Mutations in a minibinder against a GyrI-like domain-containing protein

The target is a GyrI-like domain-containing protein from Clostridiaceae.

Target sequence: MKYLISGQRAGRKRFFDELYALGQEGKRDIYGLCSPTREDEETFDYGIGVILHEETPVEKVEKLLSQGYRIWETGPATYAVFSCFGEDGGCISEMWGRFFKEFLPQSGYEHTDETDFEIYFEKGAPGLFCELWVPVTVRKKMDKKLFR

Starting binder: MKVVRIVFGPLQVSLKDTESELRRKVRPLVRRFLYGDDDDDDDDEDEFDDRLVEGIFAALAQKLYRRLSRSQ

This is the structural model for those sequences.
């Protein structure tokens, strides 16, 4: 079923047009999601997809599910958002490094074990490779005295 | 408070996957998402596809590296 799967041909356009026909913009942002790691299995899930709007008809959703797509829902969360500029994926690796070595030590936030994701913009800002969305929570002043 | 919904069949990644295994898993996933069944010729000169694959690989590799390093 080509028209339900993205591609540079009419099939990709038709799929996203149907998904966005409910009054959305023409941009096609692609999300890459990493689930939390399952501690006992040392595994996590990776998903690639697009926003599924609430107005999407149930019949359309059921058709996608029958074709191997799945719903991936995330709850409310706070994110540190980083713009990764570069020509290849090295910029993402560098940004993760900066997140742990520069952002976390001084920001007052801590990394939460929730889903993190990238957003790849088909027509984003010049030089922008993706946005990296990392779940965080405000870390209250570290209370070292409580554990002494 | 937005609920982000994704339409996709997820890929399970093991922390023991090697770089080579990750690349082998990621490329077909991206191609199937973008182009569907493999009906097109597999000469994908599309720069966007390669950038997407390498970006995803880099994100996964970094997540694996941090899990393995564990400290800091």
């Amino acid at each position: 079923m080509k028209y339900l799967i993205s591609g540079q041909r009419a099939g990709r356009k038709r799929f996203f047009d149907e998904l966005y026909a409910l009054g959305q913009e023409g941009k096609r942002d692609i999300y890459g999601l990493c689930s939390p790691t399952r501690e006992d299995e040392e595994t996590f899930d990776y998903g690639i997809g697009v926003i599924l709007h609430e107005e999407t008809p149930v019949e359309k959703v059921e058709k996608l599910l029958s074709q191997g797509y799945r719903i991936w829902e995330t709850g409310p969360a706070t994110y540190a958002v980083f713009s990764c500029f570069g020509e290849d994926g090295g910029c993402i690796s560098e940004m993760w490094g900066r997140f742990f070595k520069e952002f976390l030590p001084q920001s007052g936030y801590e990394h939460t074990d929730e889903t993190d994701f990238e957003i790849y913009f088909e027509k984003g800002a010049p030089g922008l490779f993706c946005e990296l969305w990392v779940p965080v929570t405000v870390r209250k002043k570290m209370d070292k005295k409580l554990f002494r | 408070m937005k609920v982000v919904r994704i339409v996709f069949g997820p890929l399970q990644v093991s922390l023991k996957d090697t770089e080579s295994e990750l690349r082998r898993k990621v490329r077909p996933l991206v191609r199937r998402f973008l182009y569907g069944d493999d009906d097109d010729d597999d000469d994908d000169e599309d720069e966007f596809d390669d950038r997407l694959v390498e970006g995803i690989f880099a994100a996964l590799a970094q997540k694996l590296y941090r899990r393995l390093s564990r400290s800091q």

All structures and outcomes described here are a structural model's predictions, unverified by experiment.

1. V7->F + F48->L + R66->E. The binder's V7 rests on target L52, L64 and Y69, its F48 on target I30 and E122, and its R66 on target W96 and F100. The prediction is no gain, no loss, so the starting binder remains the working design. F7 also reaches target R70 and I71, while L48 loses steady contact and E66 keeps only F100. Gains and losses may cancel.

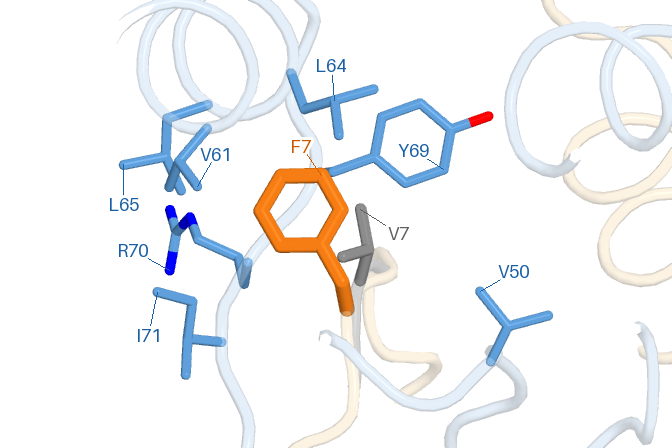
V7->F near target L64, Y69 and I71, with the old side chain gray, the new one orange and target residues blue. In every panel, a dashed line is a polar contact in that particular model; only those that persist from model to model count as bonds in the text.

2. M1->V + I6->Y + G36->V + E54->Q. M1 touches target P76, strand residue I6 lies against target Y31, L33, V50 and W72, G36 has no steady partner, and E54 grazes target G89. What this produces is weaker predicted binding, and the variant is dropped. Y6 trades target Y31 for I51, and the binder shifts, loosening both helices' contacts. The shift probably matters, but its cause is not isolated.

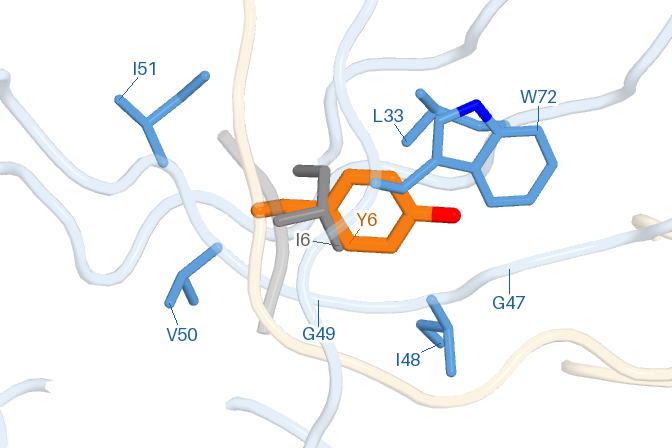
I6->Y beside target L33, V50, I51 and W72.

3. V3->P + P10->I. V3, in the opening loop, touches target E73, and P10, in the strand, touches target R70. The variant is predicted to bind far more avidly and becomes the working design. P3 keeps its contact, while I10 adds target D45. Replacing proline restores a backbone NH and supplies a branched side chain suited to strands, which may improve pairing with the target, though P3 could contribute too.

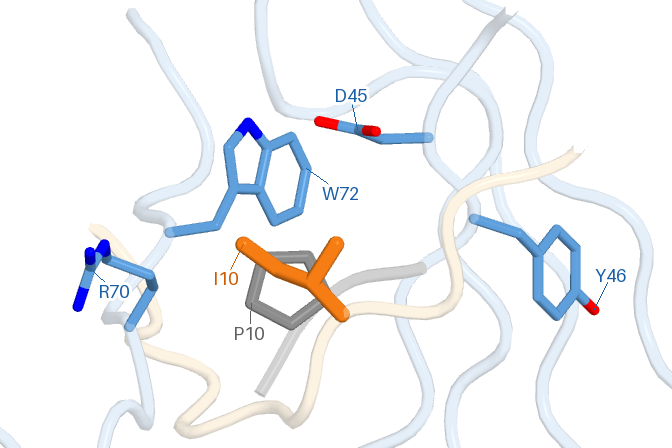
P10->I beside target D45, Y46, R70 and W72.

4. F8->V + G9->L + G36->E + K63->A. F8 contacts a broad patch including target L33, R70 and W72, G9 pairs with target I48's backbone, and G36 has no steady partner. K63 hydrogen-bonds to target S35 and touches F44. In silico, affinity improves, and all four mutations are kept. V8 fits against target G47 through G49, L9 adds target Y69, E36 grazes target F15, and A63 retains F44. A better-fitting, less flexible strand is a plausible explanation.

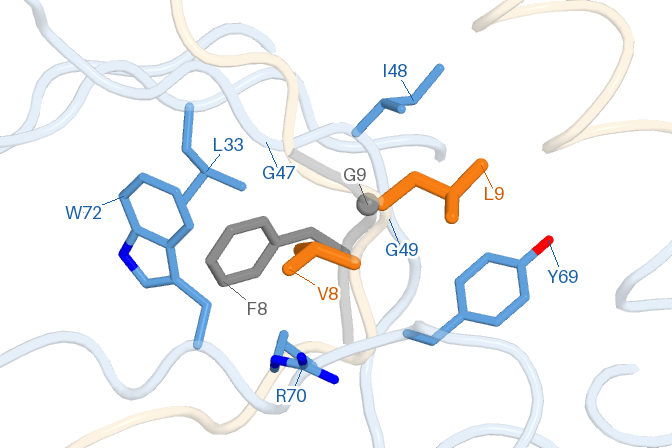
F8->V + G9->L near target G47, I48, G49 and Y69.

5. V13->P + E36->D + L64->V. The binder's V13 and L64 both lean on target F44, V13 also pairs with its backbone, and E36 brushes target F15. With these mutations, predicted binding holds steady, and none is kept. P13 preserves the pairing and adds target Y46, and V64 still reaches F44. Compact nonpolar side chains seem sufficient here.

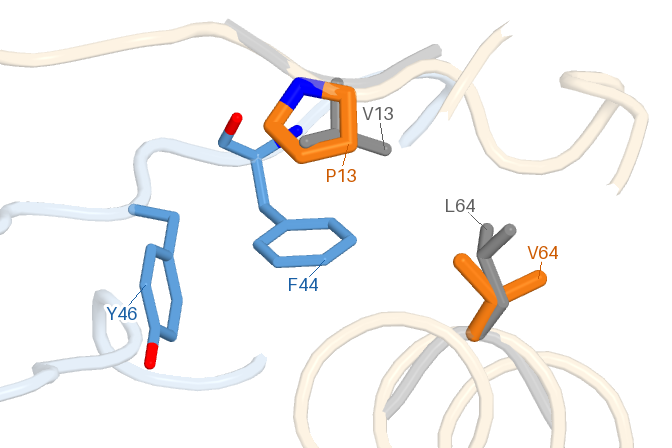
V13->P + L64->V beside target F44 and Y46.

6. V7->I + E45->K + A63->D. V7 sits among target F16, L52, L64 and Y69, loop residue E45 has no steady partner, and A63 touches target F44. The model gives no gain, no loss, so the working design stands. I7 retains target L64 and Y69, and D63 adds target C34. K45 stays clear, which probably explains why its reversed charge is tolerated.

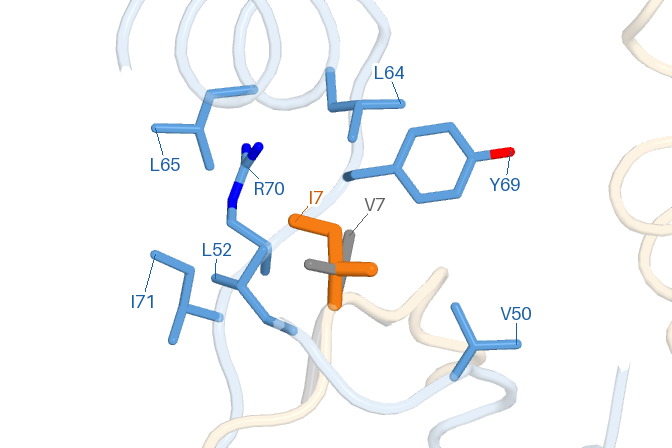
V7->I near target V50, L64 and Y69.

7. V7->L + F33->V. V7 occupies its nonpolar patch, and F33, in the first helix, covers target F16, I30, I48, G49 and V50. The result is unaltered predicted binding, and neither mutation is adopted. L7 holds target L52 and Y69, while V33 touches target I48, G49 and Y69. The large ring at 33 appears dispensable.

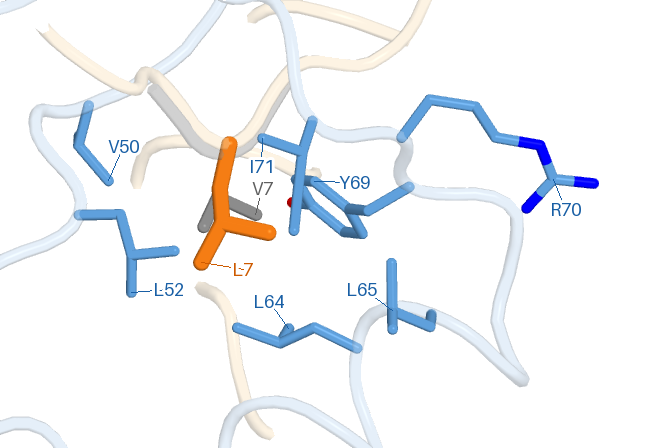
V7->L near target L52, L64 and Y69.

8. I6->R + V13->Y. I6 lies on target Y31, L33, G49 and V50, and V13 on target F44. This variant is expected to bind far less avidly and is discarded. Both backbone pairings survive, and R6 even hydrogen-bonds to target T74, so the contacts do not explain the loss. Burying a charge at 6 or crowding position 13 could be responsible.

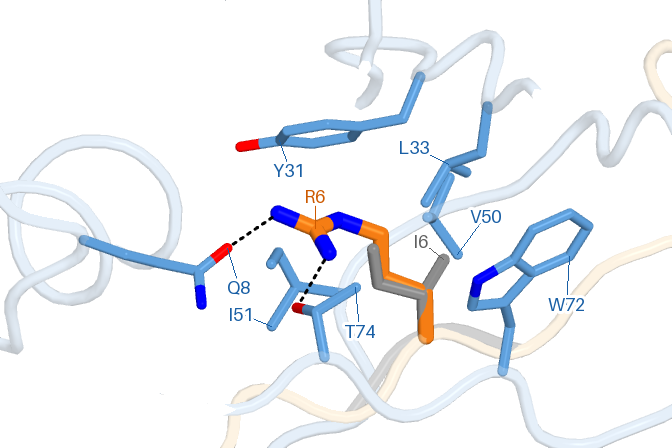
I6->R among target Y31, L33, V50 and T74.

9. V7->Q + V13->I + I56->R + L60->F. V7 and V13 make their strand contacts. In the second helix, I56 nestles against target Y46, I48 and Y120, and L60 against target F44 and Y46. Computed affinity declines sharply, and the working design is unchanged. Q7 loses target L52 and Y69, I13 keeps F44, R56 retains only Y46, and F60 scarcely reaches F44. Disrupted hydrophobic packing under the helix is a likely contributor.

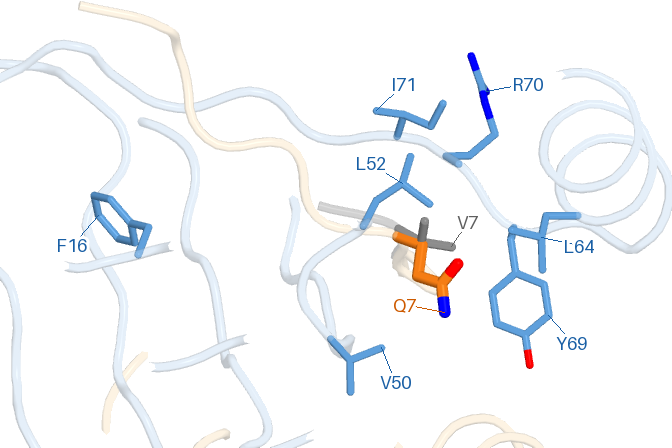
V7->Q near target V50, L52, L64 and Y69.

10. L15->E + Y35->R + R51->N + Q72->L. L15 touches target E41, E42 and F44, Y35 touches target R12, and Q72 has no steady partner. R51 rests on target F129 and hydrogen-bonds to the backbone there and at F121. With these changes, predicted binding weakens, and they are dropped. E15 brings negative charge beside target E42, R35 loses contact, and the shorter N51 loses the hydrogen bonds. Any of these could be costly.

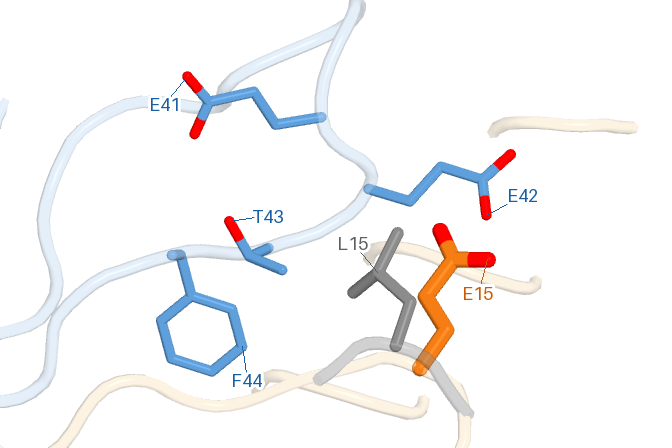
L15->E beside target E41, E42 and F44.

11. E54->Y + I56->D. E54 touches target D88, and I56 contacts target Y46, I48 and Y120. This variant is a drop, predicted to bind much worse. Y54 reaches target F129, but D56 has no steady contact and the binder shifts. A carboxylate is expensive to bury among nonpolar side chains, so D56 is the likelier cause, consistent with variant 9.

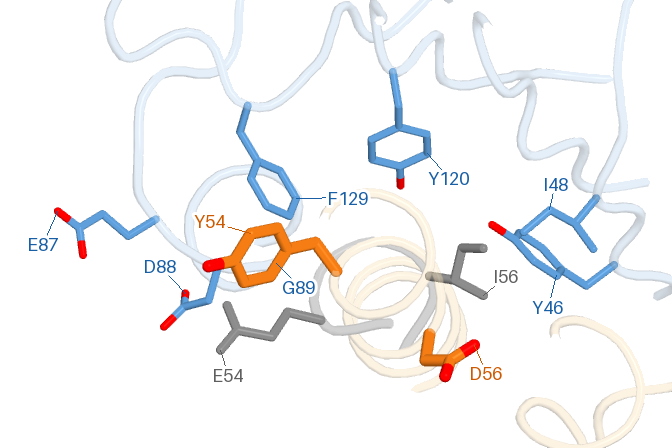
E54->Y + I56->D near target Y46, I48, Y120 and F129.

12. I6->V + D49->E + Q62->M + R67->N. I6 contacts the target's Y31 and L33 patch, D49 forms a salt bridge with target R14, and Q62 rests on target W96. R67 bonds to target S35, T37 and E41. Modelled binding comes out unaltered, and nothing is carried forward. V6 keeps the same partners, M62 adds target S93, and N67 retains only T37. Both salt bridges disappear, suggesting they contribute little.

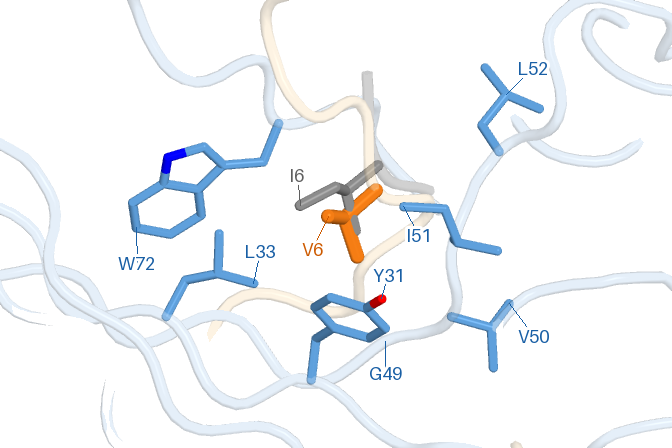
I6->V among target Y31, L33, G49 and V50.

13. V7->W + R32->T + Y35->D + R51->T. V7 sits by target L64 and Y69, and Y35 touches target R12. R32 hydrogen-bonds to the target backbone at Q67, and R51 at F121 and F129. The variant is predicted to bind less avidly and is set aside. W7 spreads onto target V61, L65 and I71, but those hydrogen bonds and the contact at 35 vanish. As in variant 10, losing R51 or Y35 may be the problem.

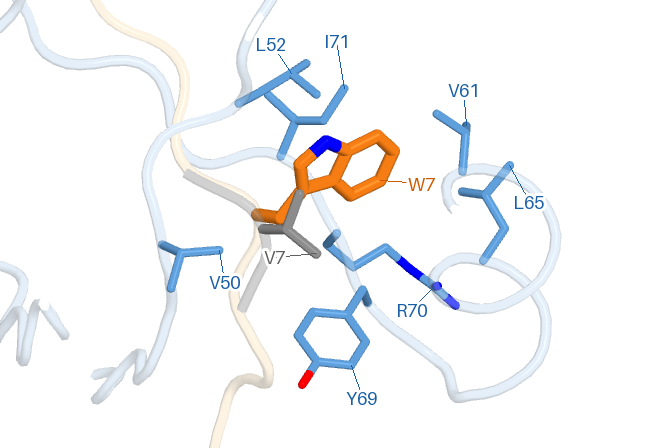
V7->W among target L52, V61, L65 and I71.

14. A58->G + Q62->Y. In the second helix, A58 touches target G89 and Q62 touches target W96. In silico, affinity is on par with the working design, which stays. G58 only grazes G89, while Y62 adds target S93. Added aromatic contact may offset glycine's poor fit to a helix.

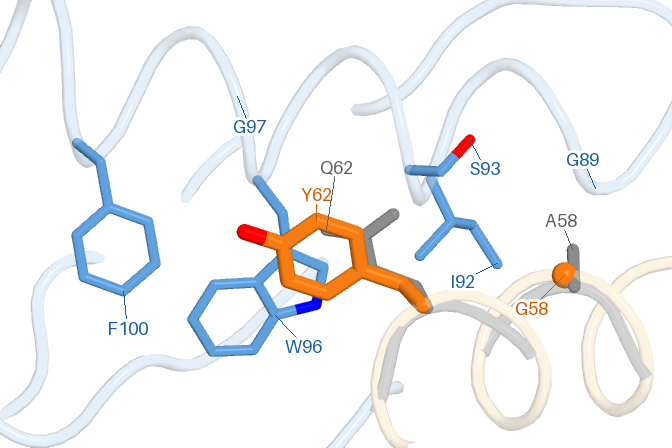
A58->G + Q62->Y near target G89, S93 and W96.

15. I6->W + L34->I + D40->S + D42->N. I6 lies on target Y31, L33, G49 and V50, and L34 hydrogen-bonds to target F15's backbone. In the loop, D40 has no steady partner and D42 brushes target R12. With these mutations, computed binding holds steady, and none is retained. W6 extends to target I51, T74 and F117, while the other three make no steady contact. Position 6 apparently has room for bulk.

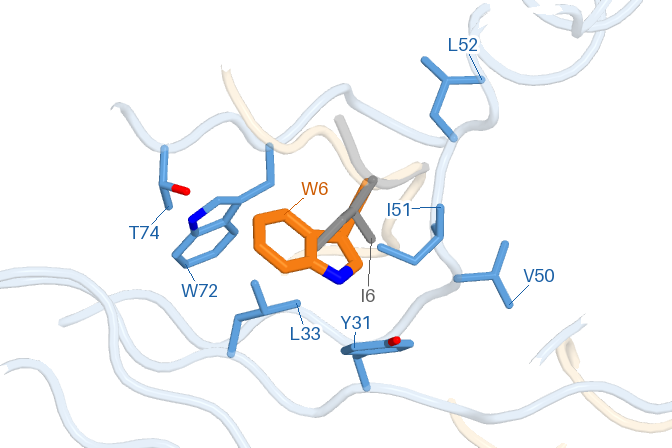
I6->W among target Y31, L33, I51 and T74.

16. I6->T + Q12->R. I6 occupies the same patch, and Q12 touches target T43. The prediction is no gain, no loss, leaving the working design in place. T6 loses target L33 but adds a hydrogen bond to W72's backbone. The new arginine forms a salt bridge with target D45 but also approaches target R38, so attraction and repulsion may balance.

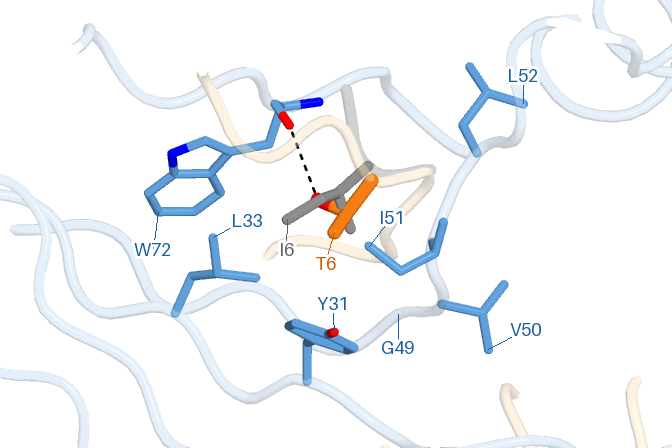
I6->T near target Y31, V50 and W72.

17. F33->V + L60->V + S71->L. F33 covers the patch around target I48, L60 touches target F44 and Y46, and S71 has no steady partner. What this produces is tighter predicted binding, and the variant becomes the working design. V33 keeps only I48, V60 only Y46, and L71 stays clear. The binder's A59 gains target Y46, and its R51 bonds to target L128's backbone. Smaller side chains may let the helix settle better, although F33->V brought no gain in variant 7.

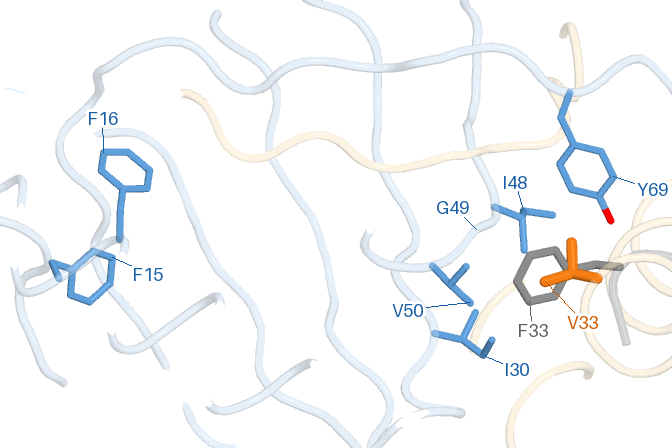
F33->V near target F16, I30 and I48.

18. A59->I + R70->L. A59 fits against target Y46 and E118, and the binder's R70 touches target T37 and forms a salt bridge with D113. This variant is expected to bind far less avidly and is dropped. I59 adds target I92, L70 loses contact, and the binder's F48 and R51 let go of target F121. The larger residue may wedge the helix outward, or the salt bridge may matter.

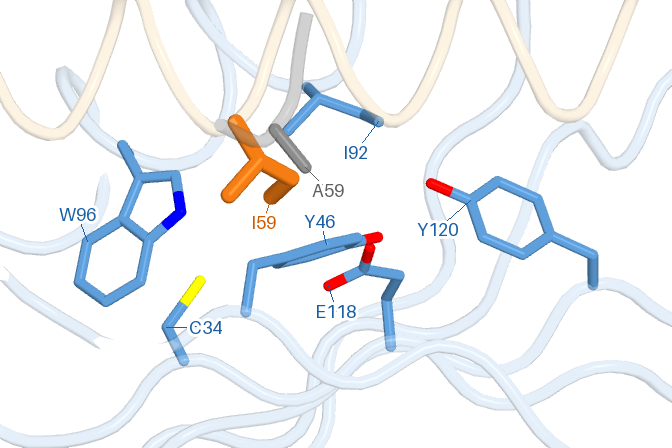
A59->I among target Y46, I92 and E118.

19. M1->Q + I6->Q. M1 touches target R12, F16 and P76, and I6 lies on target Y31, L33, G49 and V50. Computed affinity is on par with the working design, and neither mutation is kept. Q1 retains only P76, while Q6 preserves most packing and hydrogen-bonds to target T74. Since a neutral polar residue is tolerated, charge may explain variant 8, though its Y13 remains a suspect.

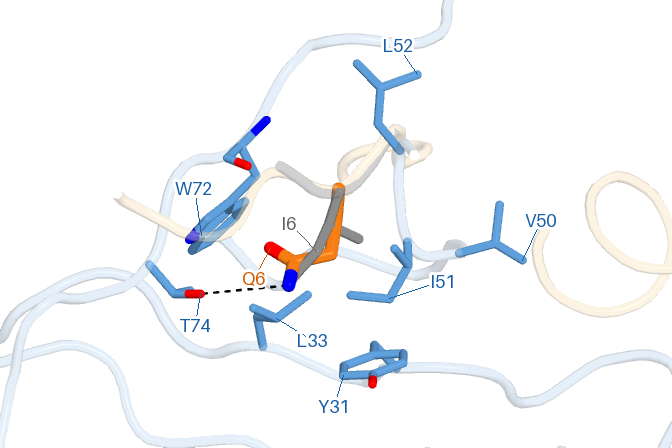
I6->Q among target Y31, L33, V50 and T74.

The best design is variant 17, which carries the mutations of variants 3, 4 and 17. It is predicted to bind far better than the start, with a confidently modelled interface.

Final binder: MKPVRIVVLILQVSLKDTESELRRKVRPLVRRVLYEDDDDDDDDEDEFDDRLVEGIFAAVAQALYRRLSRLQ

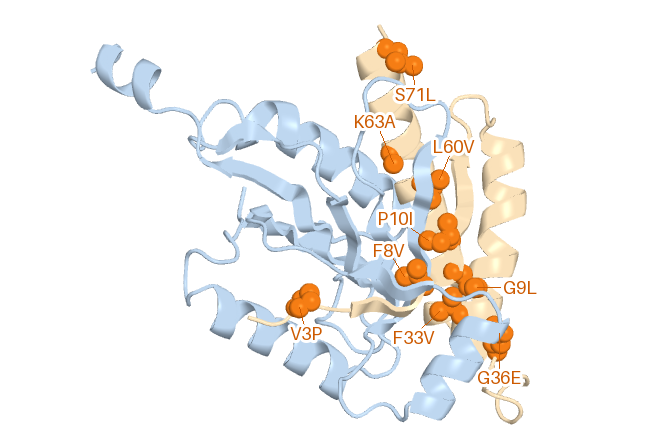
The final complex, with the target pale blue, the binder pale orange and side chains that differ from the start as orange spheres.

The predictions favor a binder whose strand pairs with the target backbone along F44 to L52 and R70 to T74. Valine, leucine and isoleucine at binder positions 8, 9 and 10 suit this strand, though none was tested alone. Position 7 accepts several nonpolar residues. Position 6 tolerates valine, tryptophan, threonine and glutamine without gain, whereas tyrosine and arginine appear only in variants predicted to bind worse.

The second helix appears to need a hydrophobic residue at 56, against target Y46, I48 and Y120, with alanine at 59 and a modest aliphatic residue at 60. The predictions also support keeping binder R51, which reaches the target backbone at F121, L128 and F129, and binder R70, which pairs with target D113. Positions 33, 62 and 63 are more forgiving.

The models argue most consistently against charge at 56. More tentatively, they disfavor charge at 6, an acid at 15, replacing Y35, and extra bulk at 13, 59 or 60. These mutations all came with others, so each warning remains an inference.